# Mutations in a minibinder against a Thorarchaeota PadR family regulator

The target is a PadR family transcriptional regulator from a Thorarchaeota archaeon.

Target sequence: MISNELRKEFLTIIGKTYDHYGYPEYCGWVEGLLQLELGPWSQKSISERLTEIFPASKFPTSVPSINRALKILEEYGVVEKTGSRKTGYQYSSVTSSNLVSSMVQQLMMVNIEFINKLEFLAAKNKKNDIDLKRASTTQINMARQWNRALELLLESVSSDQGD

Starting minibinder: SVREVIEILRRELDRRAEFRRRVKDKYYDNDDDDDDDDDDDDMEEFIDIVSPFLRKSRVALDLIEFYIKLRD

The two are predicted to dock like this:
Amino acid sequence: MISNELRKEFLTIIGKTYDHYGYPEYCGWVEGLLQLELGPWSQKSISERLTEIFPASKFPTSVPSINRALKILEEYGVVEKTGSRKTGYQYSSVTSSNLVSSMVQQLMMVNIEFINKLEFLAAKNKKNDIDLKRASTTQINMARQWNRALELLLESVSSDQGD
Amino acid sequence: SVREVIEILRRELDRRAEFRRRVKDKYYDNDDDDDDDDDDDDMEEFIDIVSPFLRKSRVALDLIEFYIKLRD
């Protein structure tokens, strides 16, 4: 059992990380909550829980703010929405019991998207710019090697009970 | 070990960041700009793709390591 003060410290770190990326701090709080505590979660229950953890926050933990955060997190692929308008939507982390594995998989997806963007840029090289082609190819090759290392990390953390 | 893999990932990310910096410095240090720059958006697009990715990846790796330490 983890105290609300310890949870606040974890969520604060994640929130500051999102702020560093230029996203709302409470977006990180929502993501961290869904990673730390099992669902199911509604927008209302997320709002109530975060208000409990951050009672003096300047940022709103209101249902509209939570809705905005969840839309962003769905776009990242780390939050799963189930249900319907009639039955009510519920939210969960994609793999809450495998938090670290899910985070490594997310980073692998981001790296693949990076590779695809650079491949597209290199392919549409209108002026046949040799420097652009070399720079893009070098970063793509480094990204592919980086992804192989991420695969090793994923295997290592997925077998986590042993070591 | 997991720690060793994370250090390899960090070291490689630093190499990618240094390469990006050298590319950026080369393009801006040799600014003999007599030309219309409207058609040079591709190199700016390269930098705009690479820079946010490297920044996001550093933070993501730090969070991954944080959660790994928490499991232990």

All structures and binding effects described here are computed predictions, and none has been tested by experiment.

## 1. K56R

When K56R is applied, contact with the target should persist essentially unchanged. Lys56, in the binder's second helix, only grazes target Tyr76. Arginine lies against target Glu75, Tyr76 and Val110, forming a salt bridge and a backbone hydrogen bond with Glu75. These polar gains may be offset by the cost of shedding water. The starting sequence remains the working design.

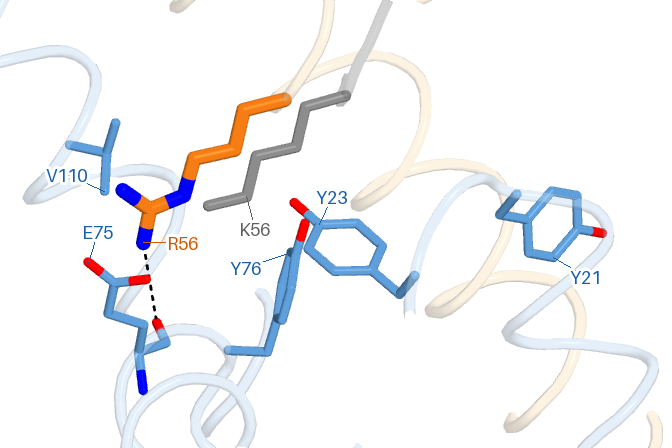
K56R near target Glu75, Tyr76 and Val110, with the old side chain in gray, the new one in orange and target residues in blue. In every panel, a dashed line is a polar contact in that particular model; only those that persist from model to model count as bonds in the text.

## 2. R16M

The predicted affinity conferred by R16M exceeds that of the working design. In the first helix, Arg16 rests on target Met142 and Ala143 and hydrogen-bonds to Gln139. Methionine gives up the side-chain hydrogen bond, keeps the backbone one and extends the packing to target Trp146. A flexible, uncharged side chain probably suits this largely nonpolar patch better. R16M is carried forward.

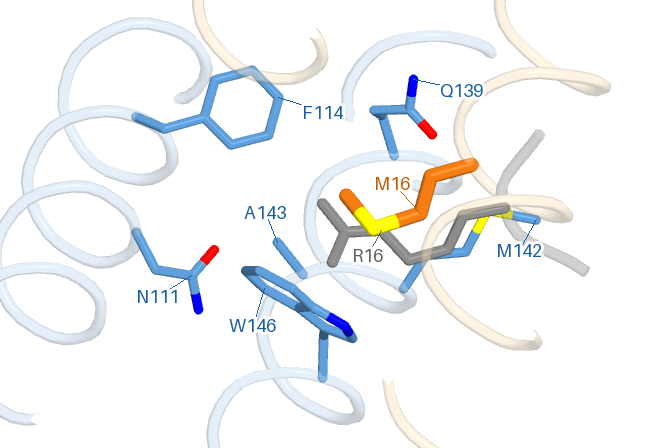
R16M beside target Gln139, Met142, Ala143 and Trp146.

## 3. F19Y and E45L

Here F19Y and E45L together keep predicted binding steady. In the first helix, Tyr19 covers target Ala135, Thr138, Gln139 and Met142 just as phenylalanine does. In the second, Leu45 retains the glutamate's contact with target Leu121 but cannot form its salt bridge to Lys124. That bridge may contribute little, although the two mutations could also offset each other. Neither is kept.

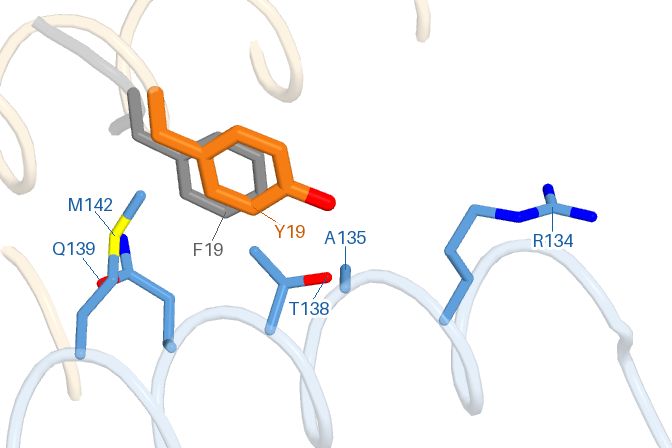
F19Y beside target Ala135, Thr138, Gln139 and Met142.

## 4. V2S

With V2S, this binder is expected to grip the target about as well as before. Near the binder's N-terminus, valine's packing against target Ser156 gives way to a backbone hydrogen bond with the same residue. The end of the helix appears to tolerate either contact, and Val2 stays.

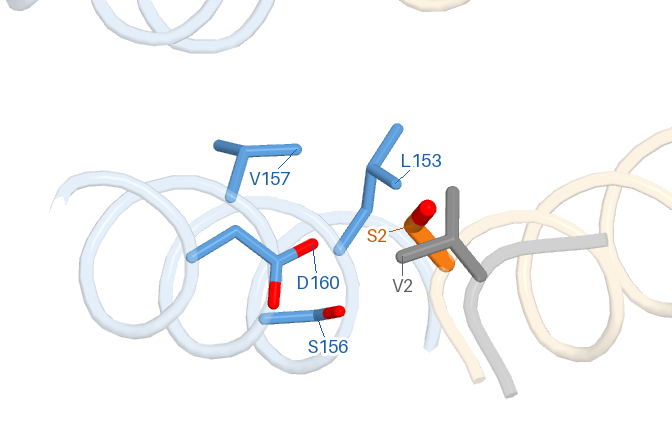
V2S near target Leu153, Ser156 and Val157.

## 5. F46Y

In the F46Y variant, the modeled interaction with the target is preserved. Phe46, in the second helix, sits among target Leu118, Leu121, Ala135, Ser136 and Gln139. Tyrosine keeps the packing with Leu118 and Ala135, loses the rest and hydrogen-bonds to Gln139. The exchange seems roughly even, and the mutation is not adopted at this step.

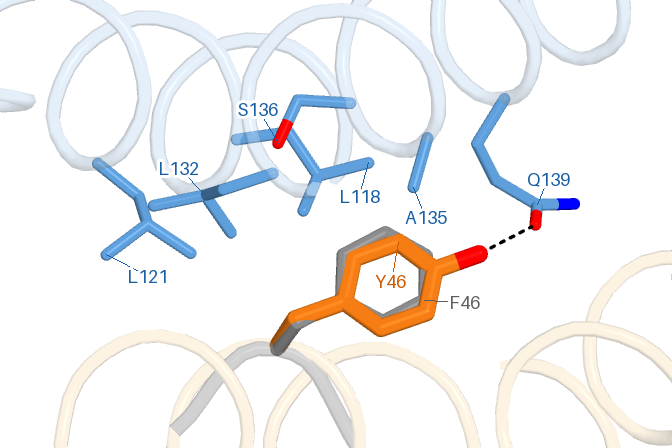
F46Y among target Leu118, Leu121, Ala135, Ser136 and Gln139.

## 6. F46N and D62I

When F46N and D62I are applied, contact with the target should weaken sharply. No reliable bound arrangement emerges, so the new contacts are unknown. Asparagine removes the ring that fills the site by target Leu118 and Ala135, while isoleucine replaces a charged binder residue lying against target Tyr21. Losing the ring is a plausible cause, but the two effects cannot be separated. Both mutations are discarded.

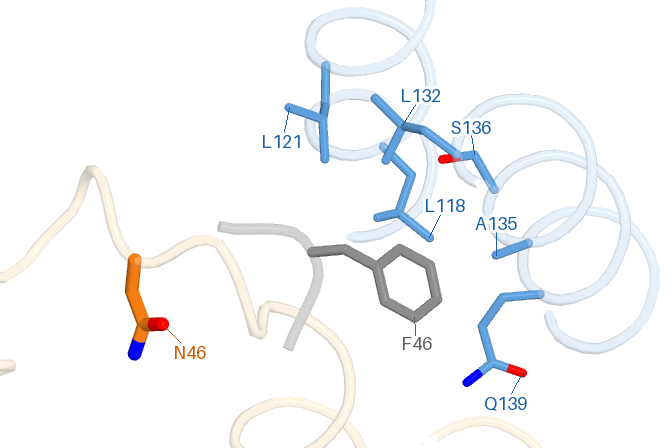
F46N near target Leu118, Ala135 and Gln139, with the variant superimposed on the earlier design's pose.

## 7. I8V and R20K

The predicted affinity conferred by I8V and R20K roughly equals that of the working design. Both are conservative changes in the first helix. Before and after, binder residue 8 only brushes target Ala149, and residue 20 only brushes target Gln139. Such marginal contacts probably leave little to gain or lose. Neither mutation is retained.

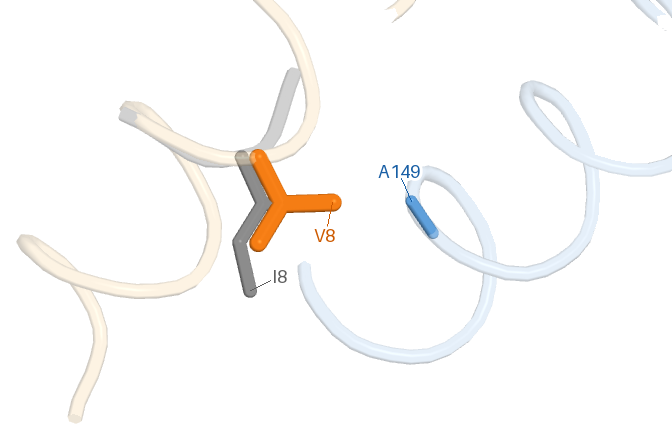
I8V near target Ala149.

## 8. L63M

Here L63M keeps computed binding steady. Leu63, in the second helix, leans on target Tyr18, and the longer methionine also reaches Thr17. Elsewhere, the hydrogen bond from binder Glu12 to target Gln145 disappears. Either nonpolar side chain seems adequate beside the tyrosine ring, and Leu63 stays.

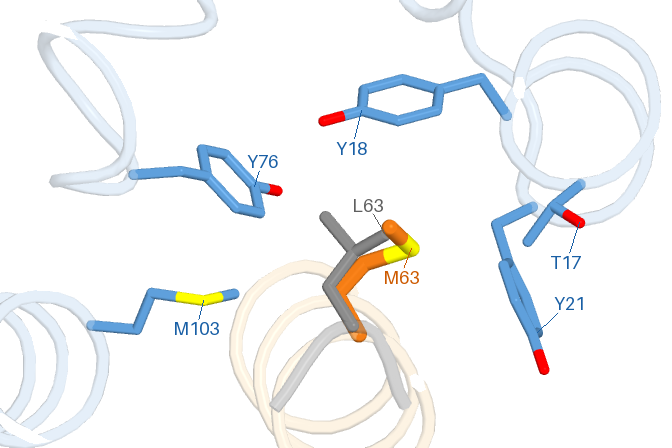
L63M beside target Thr17 and Tyr18.

## 9. F66M

With F66M, this binder is predicted to hold the target about equally well. Phe66, late in the second helix, makes only glancing contact with target Ile14 and Thr17, and methionine finds no stable partner. The ring therefore seems to contribute little in this design. The working design is unchanged.

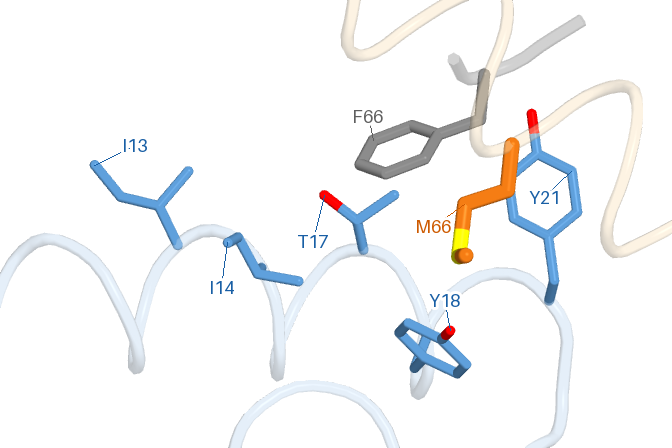
F66M near target Ile14 and Thr17.

## 10. R20K

In the R20K variant, the predicted interaction with the target is maintained. Lysine, like arginine, is positively charged and only skims target Gln139. As in step 7, binder Glu12 loses its hydrogen bond to target Gln145 without evident cost. Taken together, the two steps suggest that I8V is also neutral. Arg20 remains.

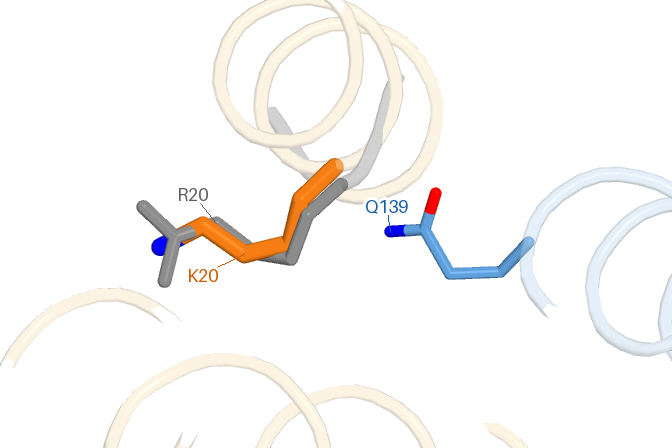
R20K near target Gln139.

## 11. F46Y and Y67H

When F46Y and Y67H are applied, contact with the target should strengthen. Tyr46 again trades some packing for a hydrogen bond to target Gln139. Near the binder's C-terminus, His67 preserves the tyrosine's hydrogen bond to target Glu31 and its contacts with Leu99 and Met103, and now also packs against Glu31. Elsewhere, binder Asp37 gains a salt bridge to target Lys127, and binder Val2 reaches target Val157.

Because F46Y alone is neutral, the gain probably comes from His67 or from the combination. The smaller polar ring may fit better between an acidic side chain and a nonpolar patch. Both mutations enter the working design.

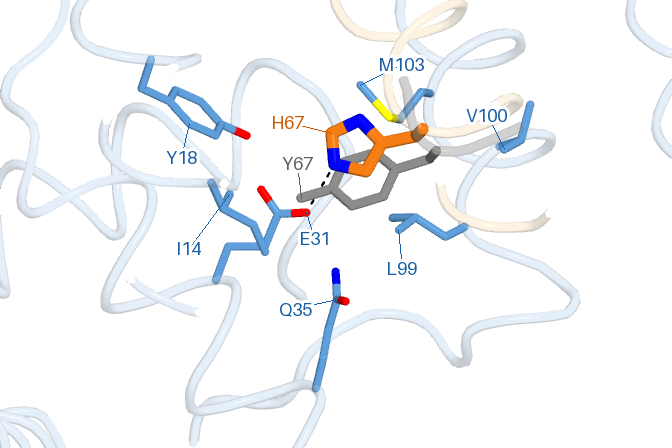
Y67H beside target Glu31, Leu99 and Met103.

## 12. S57N

The predicted affinity conferred by S57N trails that of the working design. Ser57, midway along the second helix, sits against target Trp146. Asparagine keeps that contact, hydrogen-bonds to the tryptophan and reaches target Leu107, so the contacts alone do not explain the loss. A larger polar group may be costly to bury here, and asparagine is also a poor helix former. Ser57 is retained.

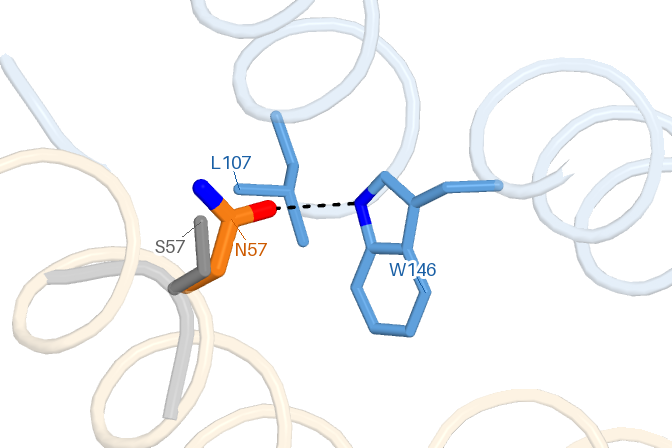
S57N beside target Leu107 and Trp146.

## 13. V59Q

Here V59Q leaves predicted binding about level. Valine and glutamine at this second-helix position both rest on Tyr23, in a target loop. Binder Leu63 gains contact with that tyrosine, while the salt bridge from binder Asp37 to target Lys127 lapses. The site may be exposed enough to accept a polar side chain. Val59 stays.

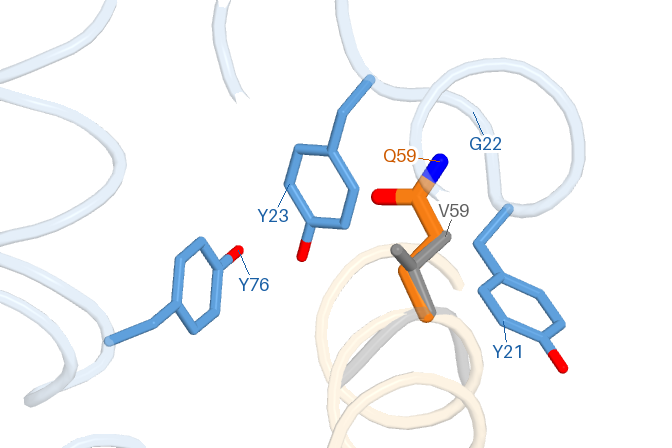
V59Q near target Tyr21 and Tyr23.

## 14. D62T and I64Q

With D62T and I64Q, this binder is expected to grip the target far less well. Binder residue 62 moves from target Tyr21 to Ile13 and Ile14. Gln64 loses the isoleucine's packing on target Met103 and Val104 and meets Val100 instead. The second helix appears to shift, as binder Phe53 and Lys56 leave target Val110 and binder Ala60 leaves target Tyr76.

A polar amide is probably ill suited to the nonpolar site of Ile64. However, Asp62 is replaced both here and in step 6, so its loss may also matter. Neither mutation is kept.

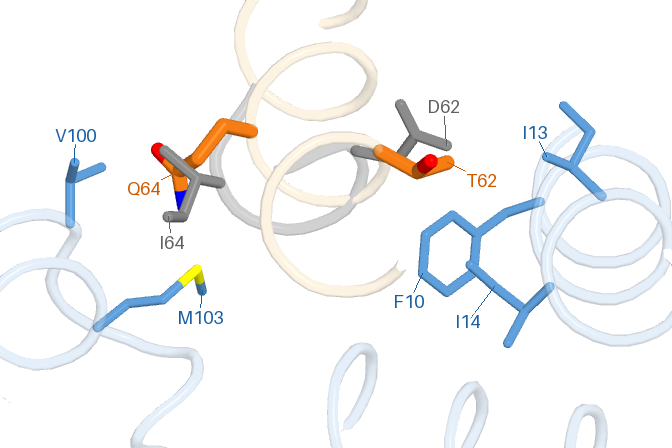
I64Q and D62T near target Ile13, Ile14, Val100 and Met103, with the old binder superimposed on the new pose.

## 15. V59L

In the V59L variant, the computed interaction with the target is preserved. Leucine lies on target Tyr23, as valine and glutamine do, suggesting that this position is permissive in both size and polarity. In the binder's acidic loop, the salt bridge to target Lys127 passes from Asp37 to Asp38. The working design keeps Val59.

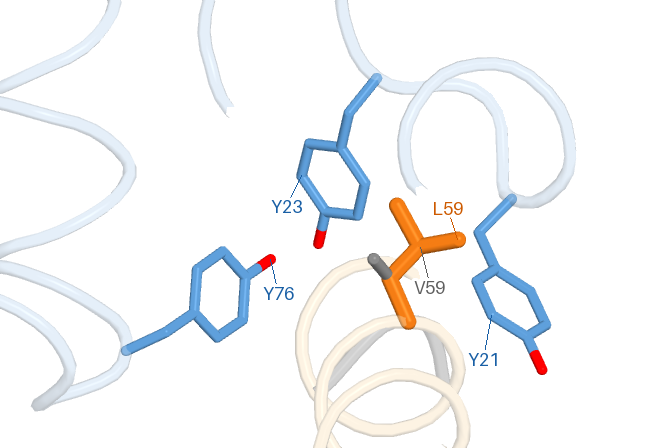
V59L beside target Tyr23.

## 16. F66Y

When F66Y is applied, contact with the target should stay about as strong. In the current working design, Phe66 rests on target Ile14 and Thr17, whereas tyrosine touches only Thr17. Along with the methionine result, this points to a tolerant position at the interface edge. The mutation is not adopted.

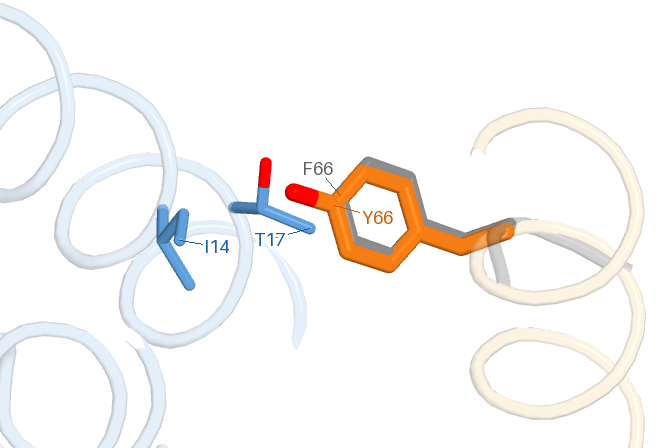
F66Y near target Ile14 and Thr17.

## Final design and target preferences

The best design is that of step 11, carrying R16M, F46Y and Y67H. It is predicted to bind far better than the starting design, and its interface is modeled with confidence.

Final sequence: SVREVIEILRRELDRMAEFRRRVKDKYYDNDDDDDDDDDDDDMEEYIDIVSPFLRKSRVALDLIEFHIKLRD

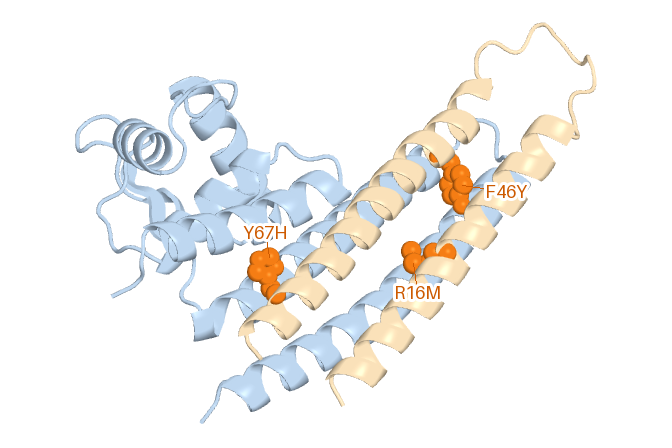
The final complex, with the target in pale blue, the binder in pale orange and side chains that differ from the start as orange spheres.

The predictions favor two helices that cover the target's nonpolar surface. Binder Leu9, Leu13, Met16 and Phe53 surround target Trp146, while Ile49 and Val50 cover target Phe114 and Leu118. Of these, only position 16 is varied, and it favors methionine over arginine.

Elsewhere on the binder, the models favor an aromatic ring at 46, small serine at 57 and nonpolar isoleucine at 64. Histidine at 67, facing target Glu31, is favored in combination with Tyr46. Positions 2, 8, 19, 20, 45, 56, 59, 63 and 66 tolerate the replacements tried.

The changes to avoid are S57N and the pairs F46N with D62I and D62T with I64Q, which makes keeping Asp62 the cautious choice. An added hydrogen bond or salt bridge does not by itself ensure better predicted binding against this target.